Substitutions in a nanobody against shikimate kinase

The starting design was a 124-residue nanobody that sat against shikimate kinase from Thermodesulfobacteriota, using mainly its CDR2 and CDR3 loops. All structures and outcomes described here are predictions from a structural model, and none has been verified by experiment.

Target sequence: MKNVVLTGYRCTGKTSVGRGLATRLRRPFFDTDDLVRERTGMSVRRIVAEQGWASFRAVEKAVIADLASMQGAVVALGGGAVLDPENAAAVKENGRVIWLVADARTIVARMGEDPVSASQRPSLRGTDRLTETVQVLSERTPVYRAAADFTVDTTGKTVDDIAAEIDGFLARIPDMTPPGGTDPCGS

Starting nanobody: QVQLQESGGGLVQTGGSLRLSCKASGRTSDVYYMAWSRQAPGKQREFVASIFWENGATYYSGSVKGRFTVSRDNAKETVYLQMNDLKPEDSAVYYCAANLDVTFSFSGSHYDYWGRGTQVTVSS

In silico complex, binder last:
């Protein structure tokens, strides 16, 4: 049974949707940034600050390689993970990649609500943050699109709505449906 | 609440095998996964292995992959850790743990319930 892999830019809901979907499907949930932190004892921010981006990307790649060999997991990828073609190839070989999309304004609004995001850049101007988000999305969208097997627009949807949409897609693919059906909330 | 009770620890020679058991009781229907962690004297607690309660999916730390196997009873109230090819560095107190959400954690500080632990000692 192939993995479900969530990709997309930060604050598109990968972690919350991934956890909700994993609960619905009764599958284990992994977040690659959490696994990097566990393997190293350091936050992503701290690794980058003390050891540089190359060190972080190397650990991230090792984590992704381990996850790609698993069966039946739900994985939330870090926002830059699929920029590395080897990572993209690894997750697609044994998984279905779901791209979670939100417009830049929605992402910026969610950044303001996330305590972790606020602590990273709490004093940035709104327009500076929006401009950066639009630019990064423009640069990364072709990569996310190329990696994705399915795309879900998260704008204006609840976690449950998005998880149900993904579940409906997975139900049409035989190697993604576990025994016991696709209705975890049914009687 | 969930109560966890480990058993099966003991003294074993290098290259030997042990099988640990963890009996879960109480509100076990709320458990998403069980995990084994271990702590050697003077070391931090480290993740060993986990098994998802409903579907049996497993994950292993790199240091034990290929040597240890986590499994569960068909009744779904007991989890086992089969430890093969034991090494002196595997000596530790082994803890059973349970988590009430699907999010995987290696730290051990985020597990919702813990057993009291069982000692494994591997002699040279």
């Amino acid at each position: 049974m192939k993995n479900v892999v969530l990709t997309g830019y930060r604050c598109t809901g990968k972690t919350s949707v991934g956890r909700g979907l994993a609960t619905r499907l009764r599958r284990p949930f992994f977040d690659t940034d959490d696994l990097v932190r566990e393997r190293t004892g350091m936050s992503v921010r701290r690794i980058v600050a003390e050891q540089g981006w190359a060190s972080f990307r190397a650990v991230e790649k090792a984590v992704i390689a381990d996850l790609a060999s698993m069966q039946g997991a739900v994985v939330a990828l870090g926002g830059g993970a699929v920029l590395d073609p080897e990572n993209a190839a690894a997750v697609k070989e044994n998984g279905r990649v779901i791209w979670l999309v939100a417009d830049a304004r929605t992402i910026v609004a969610r950044m303001g609500e996330d305590p972790v995001s606020a602590s990273q850049r709490p004093s940035l101007r709104g327009t500076d943050r929006l401009t950066e988000t639009v630019q990064v999305l423009s640069e990364r969208t072709p990569v996310y699109r190329a990696a994705a097997d399915f795309t879900v627009d998260t704008t204006g949807k609840t976690v449950d709505d998005i998880a149900a949409e993904i579940d409906g897609f997975l139900a049409r693919i035989p190697d993604m449906t576990p025994p016991g059906g696709t209705d975890p909330c049914g009687s | 609440q969930v109560q966890l009770q480990e058993s099966g620890g003991g003294l074993v020679q290098t290259g030997g095998s042990l099988r640990l058991s963890c009996k879960a009781s109480g509100r076990t229907s709320d458990v998403y996964y069980m995990a084994w962690s271990r702590q050697a004297p003077g070391k931090q607690r480290e993740f060993v292995a986990s098994i998802f309660w409903e579907n049996g999916a497993t994950y292993y730390s790199g240091s034990v992959k290929g040597r240890f196997t986590v499994s569960r009873d068909n009744a779904k109230e007991t989890v086992y850790l089969q430890m093969n090819d034991l090494k002196p560095e595997d000596s530790a107190v082994y803890y059973c743990a349970a988590n009430l959400d699907v999010t995987f954690s290696f730290s051990g500080s985020h597990y919702d319930y813990w057993g009291r632990g069982t000692q494994v000692t591997v002699s040279s």

Residues are numbered sequentially along each chain, without an antibody numbering scheme. In CDR3, the backbones of V102 and F104 hydrogen-bonded to the backbone of target F29, in a strand. V102 also lay against target R19, A22 and T23 on a helix, T103 hydrogen-bonded to target R19, and F104 met target F30. Nanobody F106 and S107 reached a second helix, which carries target L35 and E38. In CDR2, F52 covered target R26, R27 and P28, E54 formed a salt bridge with target R26, and Y59 rested on target F30 and M70.

Each trial was built on, and compared with, the best design up to that point, called the reference.

Trial 1. N55Y, in CDR2, was predicted to bind more weakly. The asparagine had only grazed target R26, R27 and P28, and with tyrosine the model could not place the nanobody reliably. A large ring may have been hard to accommodate at this edge of the interface, though such light contacts offered little explanation. The reference kept N55.

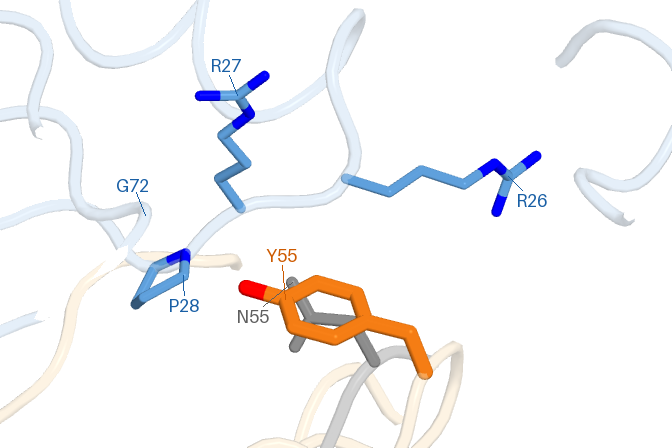
N55Y beside target R26, R27, P28 and G72, with the old side chain in gray, the new one in orange and target residues in blue. These views use one predicted model apiece and draw its polar contacts as dashes; only those that persist from model to model count as bonds in the text.

Trial 2. F52E, also in CDR2, was computed to be strongly unfavorable. The phenylalanine had lain across target R26, R27 and P28, whereas the glutamate variant had no dependable binding mode. An acid might seem a natural partner for arginines, but they also offer long aliphatic stems and flat guanidinium faces. Together with the proline, these probably suited an aromatic ring better. F52 stayed.

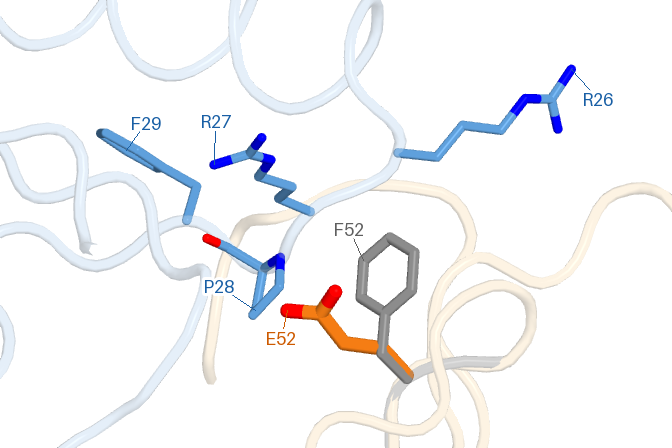
F52E with target R26, R27, P28 and F29, the variant superimposed on the earlier design's pose.

Trial 3. With Y59R in CDR2, the modelled interface deteriorated sharply. The tyrosine had rested on target F30 and M70, and the arginine variant could not be docked with any certainty. Putting a flexible, charged side chain on this hydrophobic patch was a plausible cause, and the substitution was dropped.

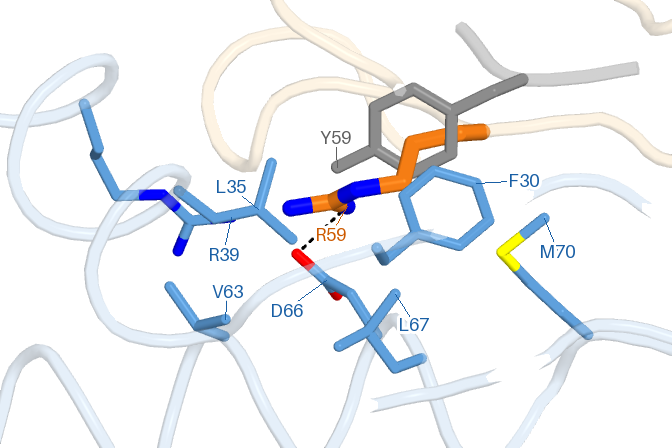
Y59R among target F30, L35, R39, V63, D66, L67 and M70.

Trial 4. Y59W was expected to reduce affinity, though less severely than arginine. Tryptophan preserved the aromatic character that had faced target F30 and M70, yet its pose was also uncertain. Taken together, the two trials suggested that the patch preferred a ring, and that tyrosine's size or hydroxyl mattered too. Y59 remained.

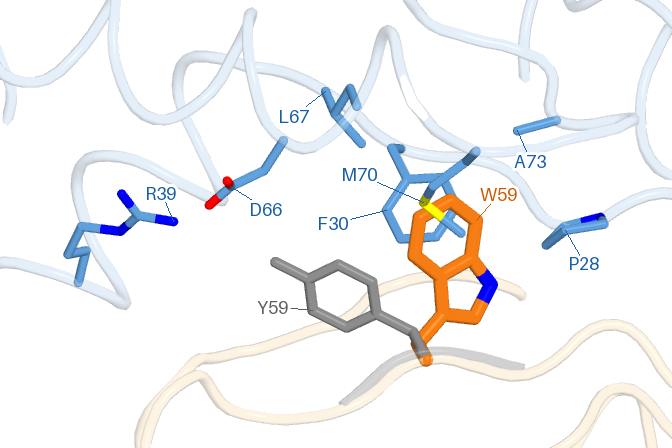
Y59W, overlaid on the earlier design's pose, with target P28, F30, R39, D66, L67, M70 and A73.

Trial 5. F106T, in CDR3, was predicted to bind much more tightly. The phenylalanine had leaned on target L35 and E38, with a backbone hydrogen bond to E38. Threonine gave up that packing, kept the backbone bond and added a side-chain hydrogen bond to the same glutamate. CDR2 gained as well: N55 bonded to the backbone of target G72, while Y59 bonded to target R39 and met target L67. A small hydroxyl-bearing residue probably suited the carboxylate better and let the whole nanobody settle differently. This variant became the reference.

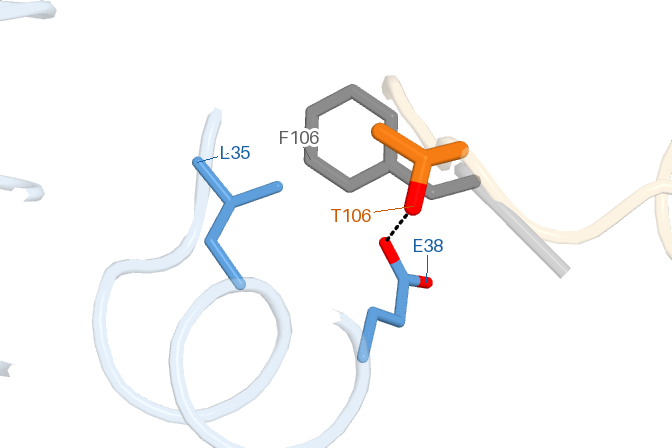
F106T next to target L35 and E38.

Trial 6. T103N, in CDR3, made the nanobody far less likely to bind, by the model. The threonine had sat against target F29, while the asparagine lay against target R19 instead. Threonine is beta-branched and favors an extended backbone, so the change may have both removed a nonpolar contact and unsettled the segment paired with the target strand. T103 was retained.

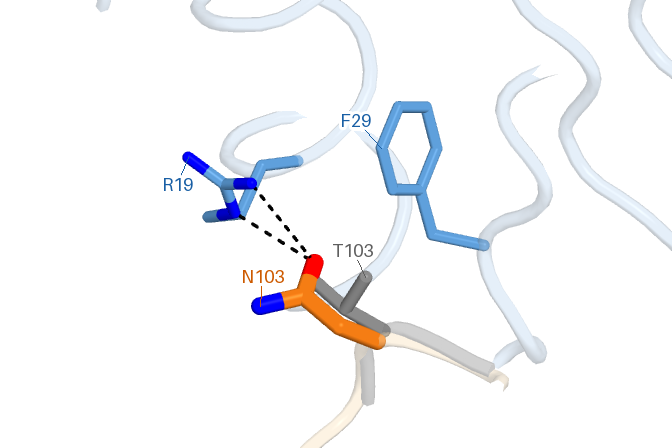
T103N with target R19 and F29.

Trial 7. The modelled interface improved with W53L, in CDR2. Neither tryptophan nor leucine made a lasting contact with the target. Elsewhere, nanobody Y33 came to rest on target P28, and V102 regained its contact with target T23. The benefit was presumably indirect, perhaps because a smaller side chain let the neighboring loops adjust. L53 was carried into the reference.

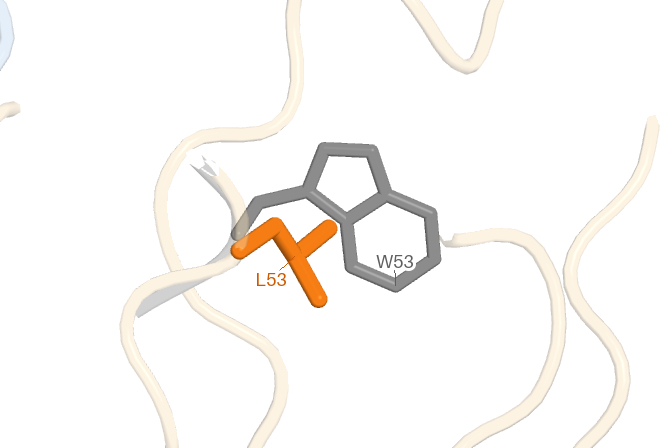
W53L, with no target residue near enough to be drawn.

Trial 8. Y33R, in CDR1, was expected to reduce affinity greatly. The tyrosine had been in contact with target P28, and with arginine the model found no trustworthy arrangement of the complex. Aromatic rings pair well with proline, and a positive charge may have been unwelcome near the target's strand or within the nanobody's own loops. The reference was unchanged.

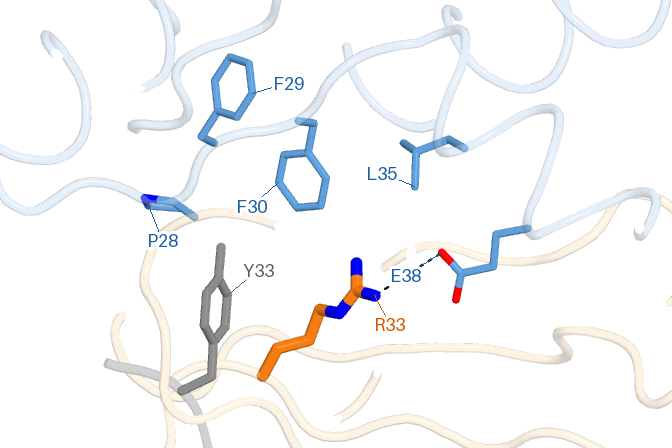
Y33R with target P28, F29, F30, L35 and E38.

Trial 9. For V102D, in CDR3, the computed effect was highly unfavorable. The valine had nestled against target A22 and T23 while its backbone paired with target F29. The aspartate variant had no well-defined pose. Burying a carboxylate there would probably be costly, and aspartate is also a poor strand former. V102 was kept.

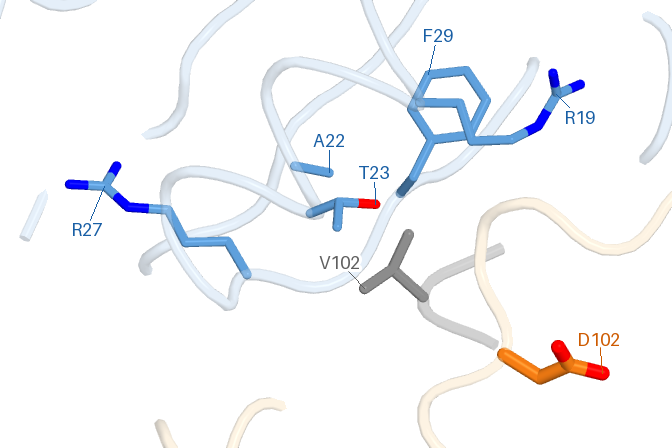
V102D, superimposed on the earlier design's pose, with target R19, A22, T23, R27 and F29.

Trial 10. Y33F left the predicted affinity essentially unchanged. Phenylalanine met target P28 just as tyrosine had, so the hydroxyl appeared dispensable. Alongside the arginine result, this pointed to an uncharged ring as the useful feature at nanobody position 33. The reference kept its tyrosine.

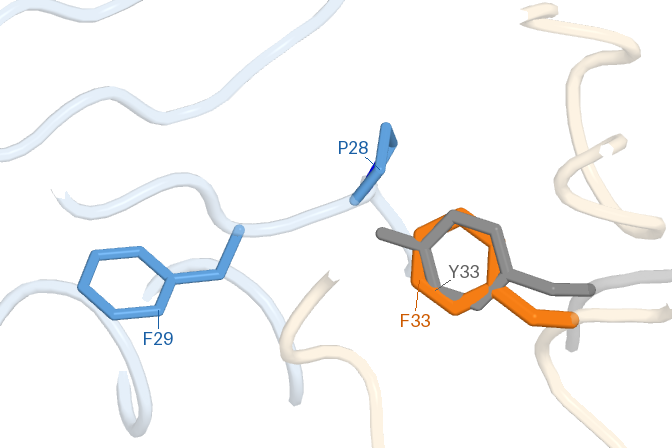
Y33F beside target P28 and F29.

Trial 11. A57V/F104I, spanning CDR2 and CDR3, was computed to be favorable. Alanine 57 had only brushed target P28, M70 and Q71, whereas valine made firm contact with target P28 and G72. At position 104, isoleucine preserved the backbone bond to target F29 and the contact with F30, but exchanged L35 for P28. Nanobody Y59 returned to target M70 and T106 reached target L35, while Y33 left target P28. Branched aliphatic side chains may have fitted more snugly around the proline, but neither substitution could be credited alone. Both entered the reference.

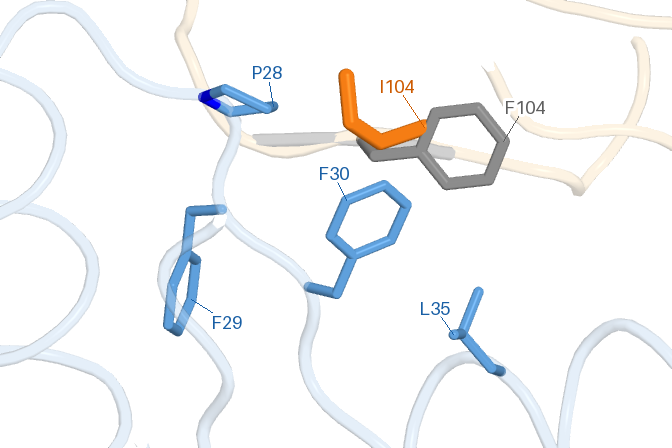
The F104I substitution with target P28, F29, F30 and L35.

Trial 12. F52N was predicted to bind far more weakly. The ring had still covered target R26, R27 and P28, and without it the nanobody's placement was again unreliable. Since a neutral amide fared poorly, as glutamate had, losing the broad nonpolar surface was a likelier explanation than charge alone. The variant was set aside.

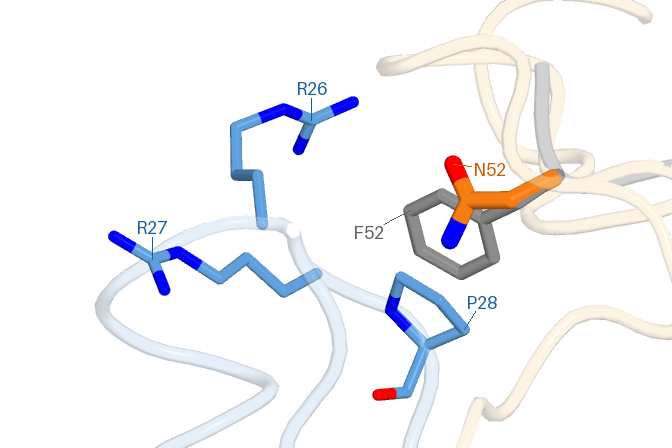
F52N with target R26, R27 and P28, the variant overlaid on the earlier design's pose.

Trial 13. Under F52L/Y59K, the modelled interface deteriorated badly. F52 had covered target R26, R27 and P28, while Y59 had contacted target F30, L67 and M70 and hydrogen-bonded to R39. The double variant yielded no credible pose. Lysine may have suited the hydrophobic patch as poorly as arginine did, so the trial could not show whether leucine alone was tolerable at position 52. Both rings stayed.

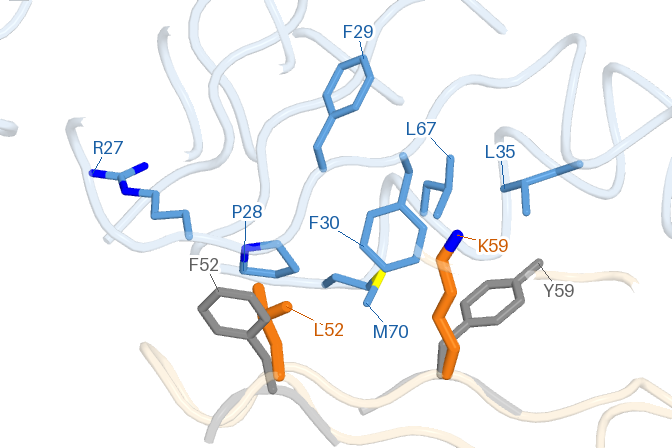
F52L/Y59K, superimposed on the earlier design's pose, with target R27, P28, F29, F30, L35, L67 and M70.

Trial 14. With V57L, the nanobody was about as likely to bind as the reference, by the model. Leucine kept valine's contact with target P28 and traded G72 for target F30, M70 and A73. Meanwhile, nanobody S105 lost its hydrogen bond to target E38. The gains and losses may have cancelled, so a wider reach brought no advantage. V57 remained.

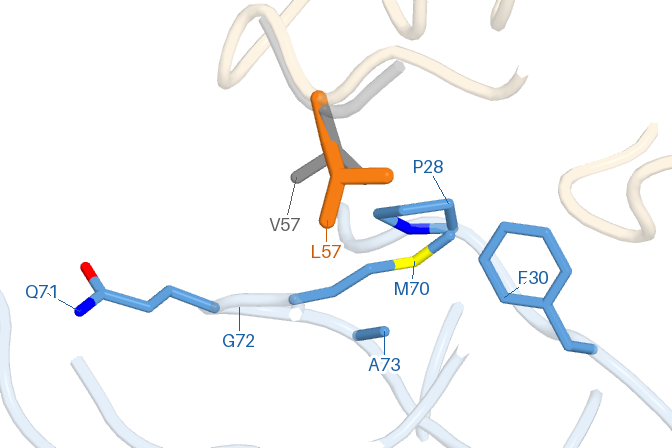
V57L among target P28, F30, M70, Q71, G72 and A73.

Trial 15. S105V/S107D, in CDR3, was computed to be roughly neutral. S105 had hydrogen-bonded to target E38, which valine hardly reached. Aspartate 107 lay against that glutamate as serine had, but brought a like charge close to it. Both changes looked chemically unhelpful, and the contacts did not explain why they were tolerated. The serines were retained.

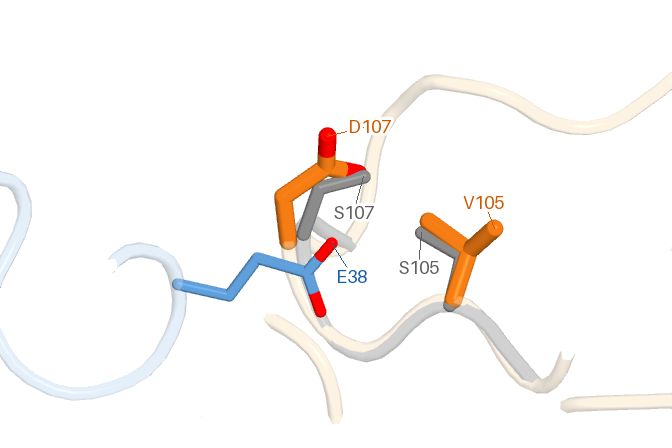
S105V/S107D beside target E38.

The best design overall came from trial 11 and carried W53L/A57V/F104I/F106T. It was predicted to bind much more tightly than the starting design, and its interface was modelled with confidence.

Final nanobody: QVQLQESGGGLVQTGGSLRLSCKASGRTSDVYYMAWSRQAPGKQREFVASIFLENGVTYYSGSVKGRFTVSRDNAKETVYLQMNDLKPEDSAVYYCAANLDVTISTSGSHYDYWGRGTQVTVSS

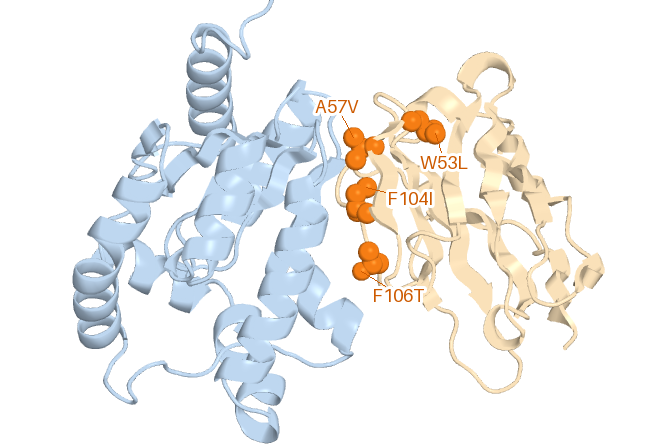
The whole final complex, with the target in pale blue, the nanobody in pale orange and side chains that differ from the start as orange spheres.

For this target, the predictions favored an interface built around the strand from target P28 to F30. Nanobody positions 102 to 104 paired with it, and the preferred residues were all beta-branched: valine toward target A22, threonine on target F29, and isoleucine over target P28 and F30, the last tested only together with V57. Toward target E38, the model preferred a small hydrogen-bonding threonine to phenylalanine at nanobody position 106, while positions 105 and 107 seemed more forgiving.

In CDR2, the predictions favored phenylalanine at 52 over the target's arginine and proline surface, and tyrosine at 59 against target F30, L67 and M70, within hydrogen-bonding reach of R39. Valine or leucine served at 57, leucine was preferred to tryptophan at 53, and either tyrosine or phenylalanine suited position 33 in CDR1. Around the rim, nanobody N55 bonded to the backbone of target G72, and nanobody E54 and framework K65 formed salt bridges with target R26 and D66, although neither bridge was tested. The changes to avoid, by the model, were charged residues at nanobody positions 33, 52, 59 and 102, asparagine at 52 or 103, and bulkier side chains at 55 or 59.